# Reading an arginine-rich surface: a minibinder against the RNase P protein

The target is the ribonuclease P protein component from a Chloroflexota bacterium: MRRAQRLRHRQEFAAVYRRGRPYRSDLLALRALRTGHEPSRFGFAVRQALGNAVVRNRVKRRLREAVRSLPVAAGWDLVLNARAGAVEAEYHQLRAEVSKLMARAGVLEDGKGTAG

The starting binder is a 72-residue minibinder: NRRLRRLIDEFEDVMAAALAAALEVAPGGDEEVDDDEVEGYFDIIRRDPPYRRYRRRLRRLARQIAAVERAL

Co-folded model of the target and the binder:
């Protein structure tokens, strides 16, 4: 994921946690904040209770790949939070849940999300 | 289980509010952080005095979640 597509400052993360609208699934939670900035920016969170650093980094890496594979529209600051089930989920399950949450939030590029 | 989902959702909302509060008071606005550093704020919420109200509520929710899970 390119550096410009990452949340990089504490205030950016704080705004998403404070003002972002939540969307939830069995495996994940998304907080989405419309900003109007280009490009959209992402953060990924896995609580320490869900595993050691190796486990948590694997989940974050798979979430980054899922996001990279989707037609995310510009103008958003987003945080994806893993729930406990995400640790043992298959990649296809994770990607499907990321896609569903982003579609519900209106974050995917036009034409694909509205057909669903 | 609808009650379990509601408790987990509330836990996550309280955690998000606590993280926002901790991140908003952090000095050095030009310093970059990554996901791992933001996750470190969970430890600040666990330990530091300004977050005592959040901690108490999170602990209560965690106990309620555990109780519901044991009953399943």
């Amino acid at each position: 994921m390119r550096r410009a597509q990452r949340l990089r400052h504490r205030q950016e993360f704080a705004a998403v946690y404070r003002r972002g609208r939540p969307y939830r699934s069995d495996l994940l939670a998304l907080r989405a904040l419309r900003t109007g900035h280009e490009p959209s920016r992402f953060g990924f969170a896995v609580r320490q209770a869900l595993g050691n650093a190796v486990v948590r980094n694997r989940v974050k890496r798979r979430l980054r790949e899922a996001v990279r594979s989707l037609p995310v529209a510009a103008g958003w600051d987003l945080v994806l939070n893993a729930r406990a089930g995400a640790v043992e989920a298959e990649y296809h399950q994770l990607r499907a849940e990321v896609s569903k949450l982003m579609a519900r939030a209106g974050v995917l590029e036009d034409g694909k999300g509205t057909a669903g | 289980n609808r009650r379990l989902r509601r408790l987990i959702d509330e836990f996550e909302d309280v955690m998000a509010a606590a993280l926002a509060a901790a991140l908003e008071v952090a000095p050095g606005g030009d310093e970059e952080v990554d996901d791992d550093e933001v996750e470190g704020y969970f430890d600040i919420i666990r330990r530091d005095p300004p977050y005592r109200r959040y901690r108490r509520r999170l602990r209560r929710l965690a106990r309620q979640i555990a109780a519901v899970e044991r009953a399943l």

The target is the protein part of the enzyme that trims the leading end of precursor tRNAs. Everything below comes from computation: the structures are modelled, the binding effects are a model's estimates, and no experiment has checked either.

## The site

The binder meets the target with two helices and the loop between them. The surface it covers is rich in arginine, with R8, R10, R18, R24, R31, R47 and R83 all in or near the contact. Among these charges lies a greasier patch made by F13, A14 and Y17.

In the starting model, binder helix 1 lays a row of acids (D9, E12, D13) beside target R24, R31 and R83. Further along, binder A16, L19, A20 and L23 face the patch around Y17. The loop, from A26 to V33, follows target residues R8 to R10. Helix 2 adds D35, D36, V38, E39 and F42, which reach F13, the G43 to R47 stretch and K60.

Each step below tries one change on the parent sequence, meaning the best design so far. A change is carried forward only if it is predicted to improve binding.

## The loop and the first helix

The first step is A26W, in the loop just after helix 1. With W26 in place, predicted binding falls, so A26 stays. In the parent sequence, the small alanine rests against target R10. The tryptophan rests there too, so its extra bulk gains no new partner, while D35 on helix 2 loses its salt bridge with target R64. The likeliest reading is that a large side chain is poorly accommodated here.

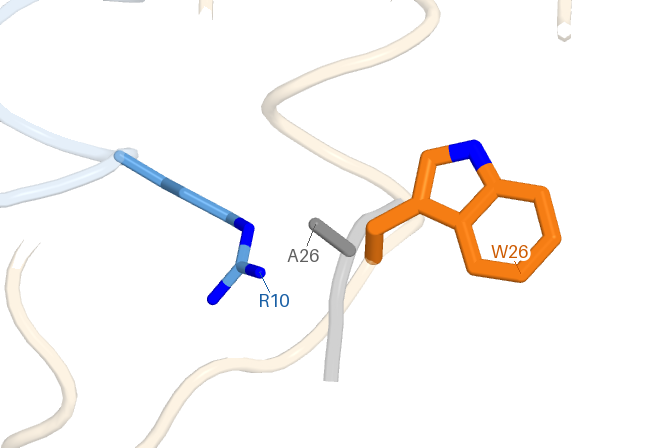
Close-up of A26W, with the old side chain in gray, the new one in orange and target residue R10 in blue. Here and below, any dashes link polar atoms that lie close in one sampled model; the text counts only contacts that most of the models share.

The next step is A20E, on the face of helix 1 that looks at Y17 and R18. When E20 is introduced into the parent sequence, predicted binding to the target is severely weakened, and the change is dropped. Alanine sits snugly against both target residues. The model cannot settle on a position for the glutamate, so its contacts are uncertain. The new acid might have been expected to suit R18, but a longer, charged side chain probably fits badly in this close contact.

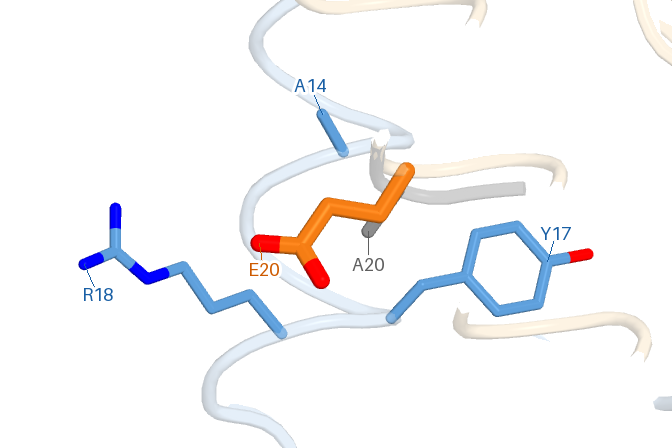
Close-up of A20E, with target residues A14, Y17 and R18.

A20K puts the opposite charge at the same position. The binder bearing K20 is predicted to stick to the target far worse than the parent sequence, which keeps its alanine. Again the new side chain has no reliable placement. Since acid and base both do badly, the sign of the charge is probably not the whole problem; size and polarity are more likely causes.

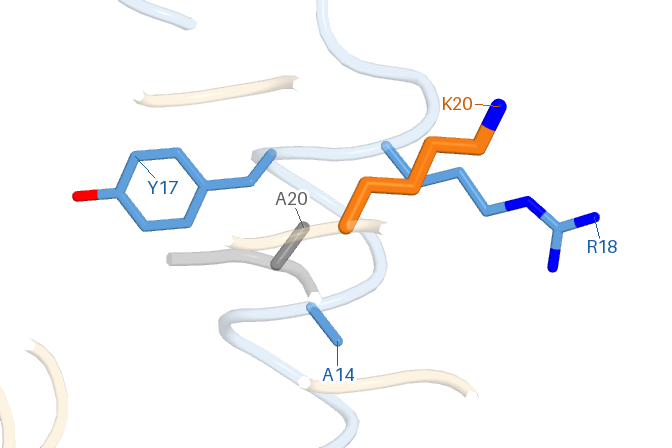
Close-up of A20K, with target residues A14, Y17 and R18.

D13W changes one of the acids on helix 1. The W13 variant's affinity probably sinks far below that of the parent sequence, so D13 remains. The aspartate forms salt bridges with target R24 and R31. Tryptophan gives up both and lies against target P22 instead, and nearby D9 loses its salt bridge with R83. Trading negative charge for an aromatic ring looks like a poor bargain beside so many arginines.

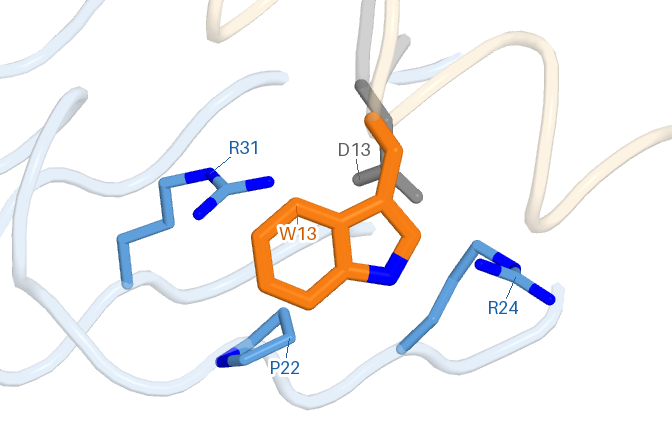
Close-up of D13W, with target residues P22, R24 and R31.

## Around R10

The loop position returns with A26Q. With Q26 in place, predicted binding falls, and A26 is kept. The alanine's contact with target R10 shrinks to a faint one, even though glutamine is the larger residue. A polar side chain seems to find nothing useful to bond with here.

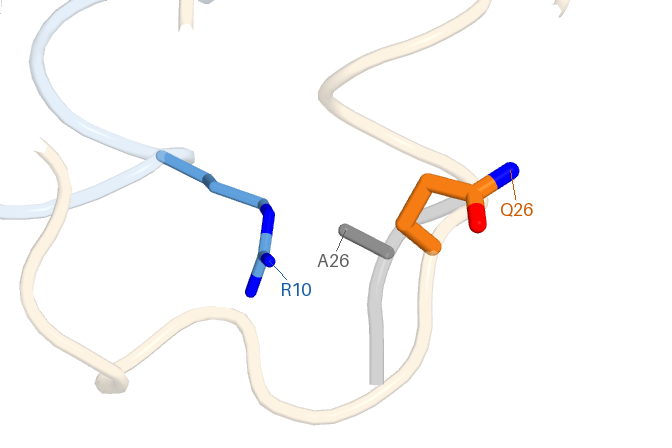
Close-up of A26Q, with target residue R10.

A26V is a more modest change, adding a little greasy bulk. When V26 is introduced into the parent sequence, binding to the target is predicted to weaken, so this change is not adopted either. Valine still rests against R10, just as alanine does. The contacts do not explain the loss.

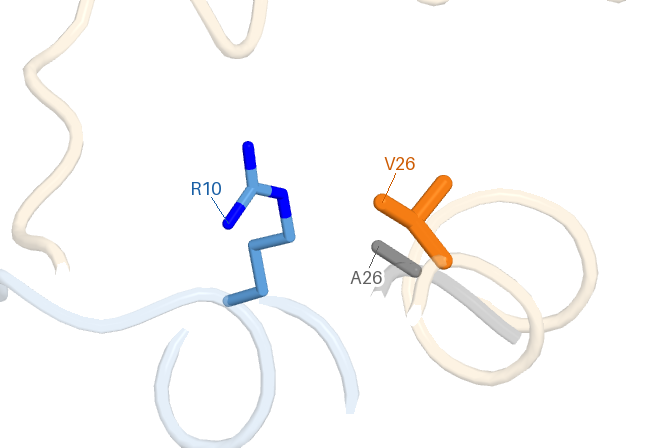
Close-up of A26V, with target residue R10.

L23I turns to the end of helix 1, where the leucine side chain meets target R10, F13, A14 and Y17. The binder bearing I23 is predicted to stick to the target far worse than the parent sequence, and L23 stays. Isoleucine is just as greasy and has the same number of atoms, but it is branched differently, and it loses the contact with F13. Shape, rather than greasiness, is the probable difference.

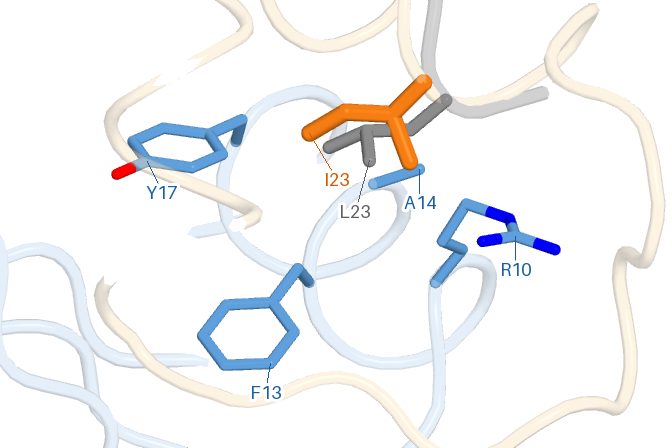
Close-up of L23I, with target residues R10, F13, A14 and Y17.

A26R places a positive charge in the loop. The R26 variant's affinity probably sinks below that of the parent sequence, which goes forward unchanged. The arginine still lies against target R10, and its backbone gains a hydrogen bond to that residue. That gain does not rescue the design, perhaps because two positive side chains side by side repel each other.

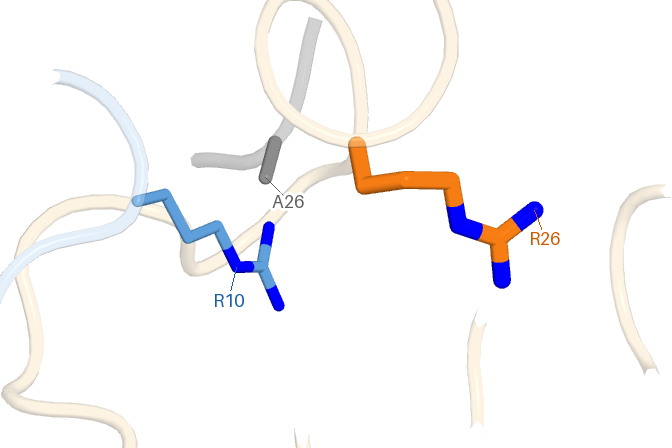
Close-up of A26R, with target residue R10.

L23M gives the helix-end position a longer, unbranched side chain. With M23 in place, predicted binding stays level, so the parent sequence keeps its leucine. Methionine touches the same four target residues, R10, F13, A14 and Y17. The backbones of M23 and A26 each gain a hydrogen bond to R10, yet no clear benefit follows. A flexible, greasy side chain can apparently stand in for leucine.

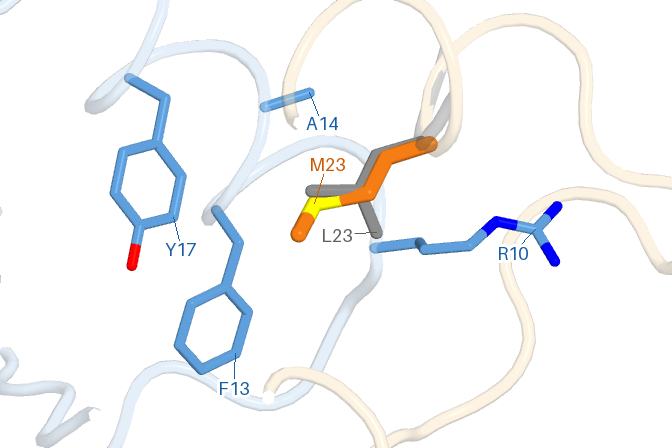
Close-up of L23M, with target residues R10, F13, A14 and Y17.

## From Y17 to R24

L19Y lies one turn back along helix 1, over target Y17. When Y19 is introduced into the parent sequence, binding to the target is predicted to weaken, and L19 is retained. Both leucine and tyrosine rest against Y17. The difference shows up on helix 2, where E39 loses its salt bridge with K60 and F42 loses its contact with R47. The larger ring may disturb how the two helices sit together.

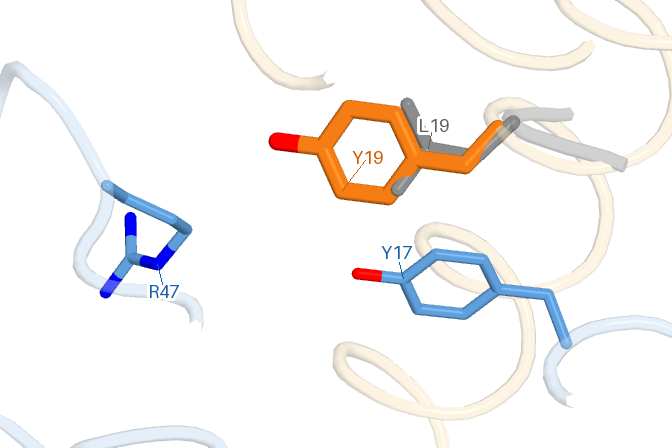
Close-up of L19Y, with target residues Y17 and R47.

D9G removes the side chain of the first acid in the helix 1 row. The binder bearing G9 is predicted to stick to the target better than the parent sequence, so the change is carried forward. D9 had lain against target R24 and formed salt bridges with R24 and R83. G9 keeps only a hydrogen bond from its backbone to R24. On paper this is a loss of contacts, and the listed interactions do not explain the gain. One thing is visible, though: E12 still pairs with both arginines, so their charges are not left unanswered.

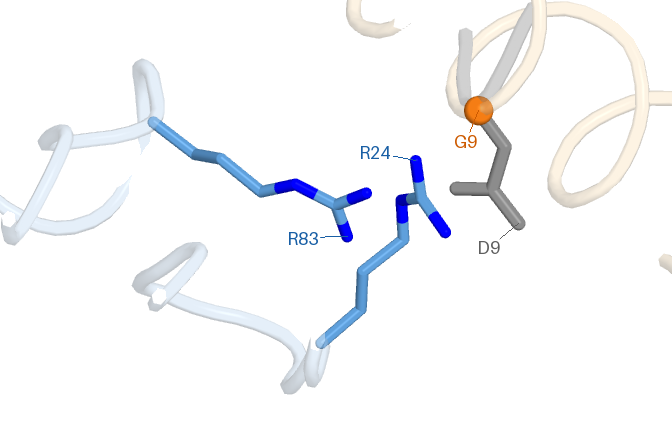
Close-up of D9G, with target residues R24 and R83.

## The second helix and the Y17 patch

With G9 now part of the parent sequence, E39W changes an acid on helix 2. The W39 variant's affinity probably sinks below that of the parent sequence, so E39 stays. The glutamate's side chain had hydrogen-bonded to the backbone of target V46, and it had formed salt bridges with R56 and K60. Tryptophan swaps these for contacts with A45 and R47. D30 gains hydrogen bonds to the backbones of R10 and Q11, but L23 loses touch with Y17. Giving up a negative charge near basic residues is a plausible cause of the drop.

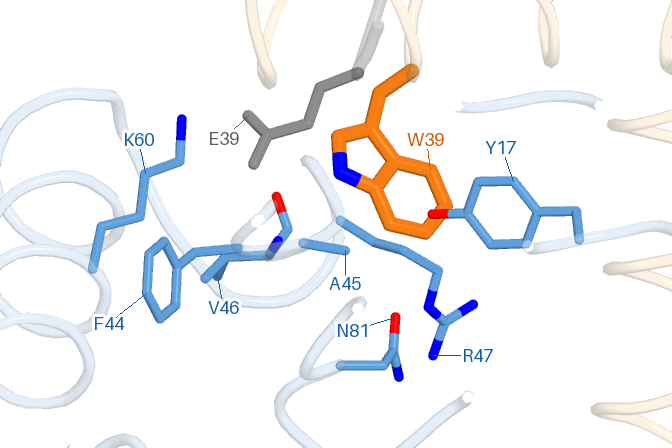
Close-up of E39W, with target residues Y17, F44, A45, V46, R47, K60 and N81.

L23F tries an aromatic ring at the end of helix 1. With F23 in place, predicted binding falls sharply, and L23 is kept. The ring touches the same four target residues as leucine, so the contact list offers no explanation. A rigid ring may simply fit this spot less well than a flexible chain.

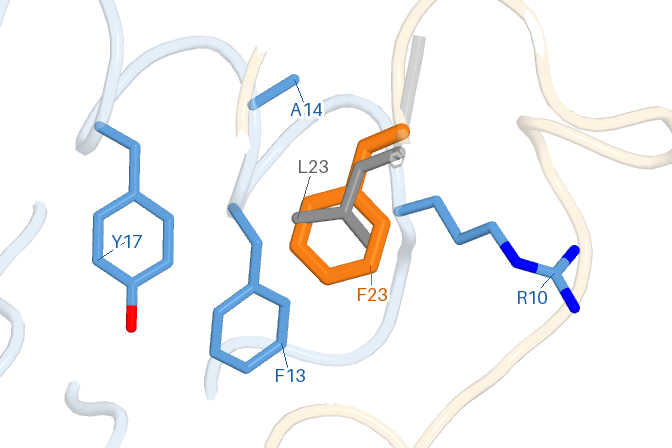
Close-up of L23F, with target residues R10, F13, A14 and Y17.

## Position 50 and the connecting loop

P50A falls in the loop after helix 2, away from the interface. When A50 is introduced into the parent sequence, binding to the target is predicted to improve, and the change is carried forward. Neither proline nor alanine has a lasting contact with the target, so any effect must be indirect. Elsewhere, D30 now touches H9 and hydrogen-bonds to the backbones of R10 and Q11, while E39 loses its bond to the V46 backbone and its salt bridge with K60. Alanine is less rigid than proline, which may let the binder settle differently, but the contacts do not prove it.

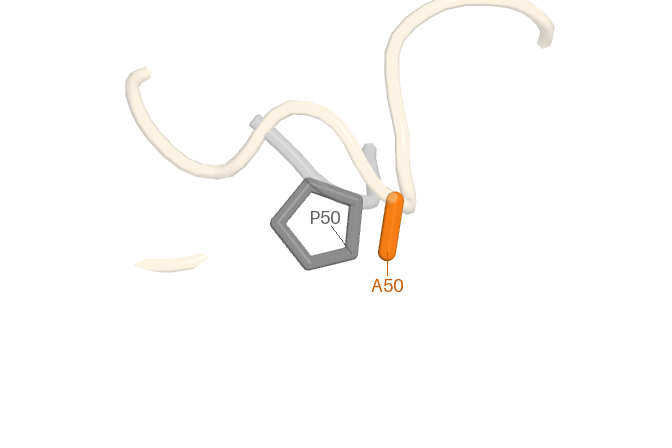
Close-up of P50A, where no target residue is close enough to be drawn.

E31D shortens an acid in the loop facing R8 to R10, on a parent sequence that now holds both G9 and A50. The binder bearing D31 is predicted to stick to the target about as well as the parent sequence, so E31 stays. E31 had paired with R10 backbone to backbone; D31 only grazes R8, H9 and R10. G29 and D30 also lose hydrogen bonds to R10. The design seems to tolerate these losses, perhaps because the negative charge is preserved.

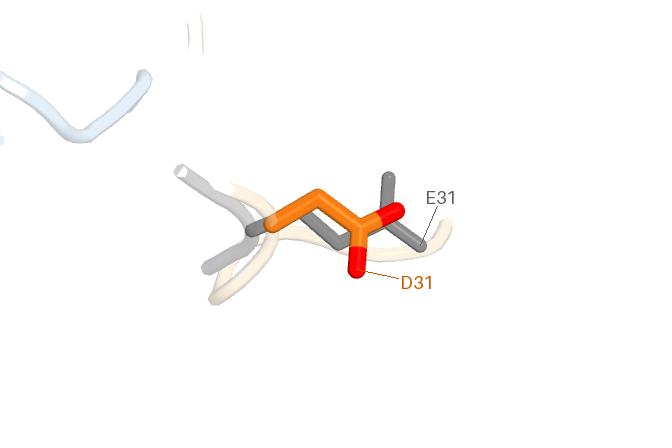
Close-up of E31D, where no target residue is close enough to be drawn.

## The outer face of helix 2

F42Q replaces an aromatic residue that lies against target R47. The Q42 variant's affinity probably stays level with that of the parent sequence, which keeps F42. The glutamine makes only light contact with V46, R47 and Q48. Meanwhile D35 gains a salt bridge with R64 and E39 regains its bond to the V46 backbone, but A26 and G29 lose their backbone bonds to R10. Gains and losses may roughly cancel.

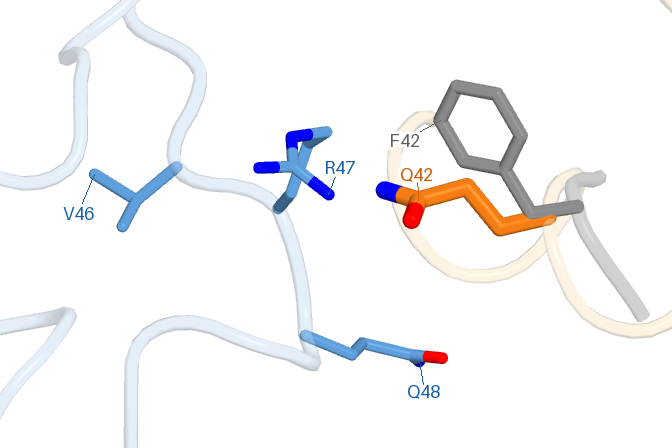
Close-up of F42Q, with target residues V46, R47 and Q48.

V38I adds a little bulk where helix 2 meets target F13. With I38 in place, predicted binding stays level, so V38 remains. Both side chains rest against F13, and the exchange of one greasy residue for a similar one probably changes little. Around it, backbone bonds to R10 shift from A26 and G29 to G28.

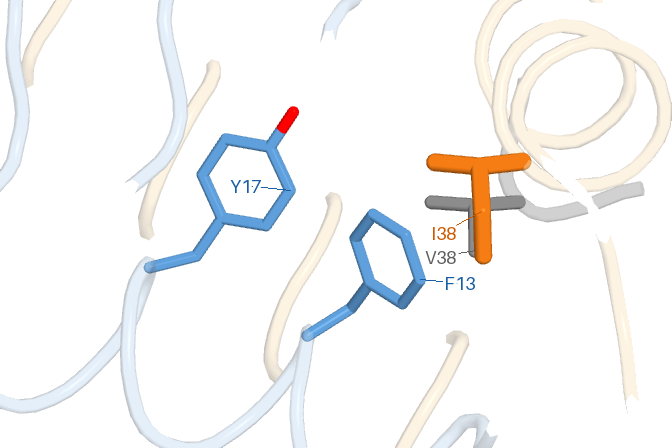
Close-up of V38I, with target residues F13 and Y17.

## The helix 1 face between Y17 and R83

A16Y puts a large ring where a small alanine touches target Y17 and R31. When Y16 is introduced into the parent sequence, predicted binding to the target is left essentially unchanged, and A16 is retained. The tyrosine keeps both contacts and adds N81, which it touches and hydrogen-bonds. Against that, G29 and D30 lose hydrogen bonds to R10, which may offset the new contact.

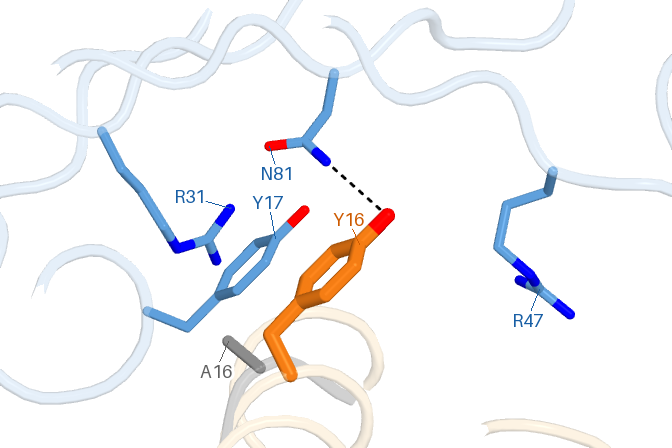
Close-up of A16Y, with target residues Y17, R31, R47 and N81.

E12Q removes a charge while nearly preserving the side chain's size. The binder bearing Q12 is predicted to stick to the target far worse than the parent sequence, so E12 stays. The glutamate forms salt bridges with target R24 and R83, and its backbone bonds to R31. Glutamine keeps only a hydrogen bond to R24. With size almost constant, the lost negative charge is the most likely reason.

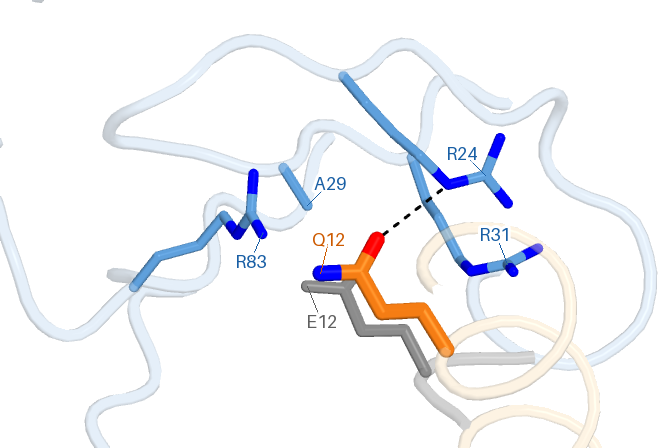
Close-up of E12Q, with target residues R24, A29, R31 and R83.

## The final design

The best design carries two changes, D9G and P50A, and its predicted binding is far better than that of the starting sequence: NRRLRRLIGEFEDVMAAALAAALEVAPGGDEEVDDDEVEGYFDIIRRDPAYRRYRRRLRRLARQIAAVERAL

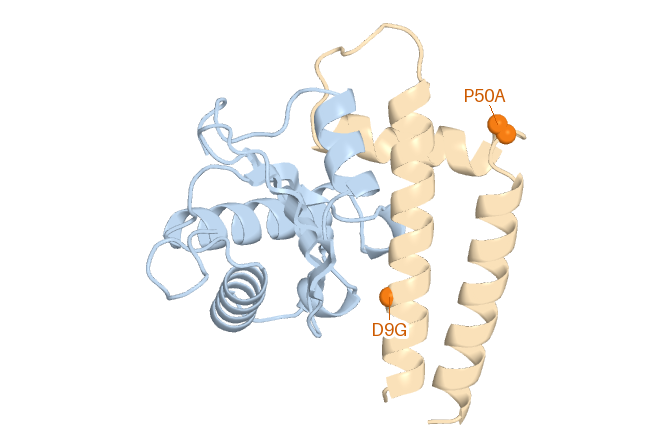
The whole final complex, with the target in pale blue, the binder in pale orange and the side chains that differ from the start as orange spheres.

## What this target wants from a binder

The predictions favor acids opposite the arginines, but not at every position. E12 and D13 appear to matter most, since replacing either is predicted to cost a great deal. D9 sits in the same row, yet glycine is favored there. It pays to test each charge rather than assume that more is better.

Around Y17, the predictions favor a close, greasy fit. Position 20 wants a small side chain and takes neither charge tried. Position 19 prefers leucine to tyrosine. Position 23 accepts leucine or methionine, but not isoleucine or phenylalanine, so shape seems to count as much as greasiness. Position 16 is more forgiving and takes alanine or tyrosine.

In the loop, position 26 favors alanine over every larger residue tried, whether greasy, polar or positive. Position 31 tolerates either acid.

On helix 2, glutamate is favored over tryptophan at position 39, while positions 38 and 42 tolerate the changes tried. Finally, P50A is a reminder that a residue far from the target can still shift predicted binding, for reasons the contacts may not reveal.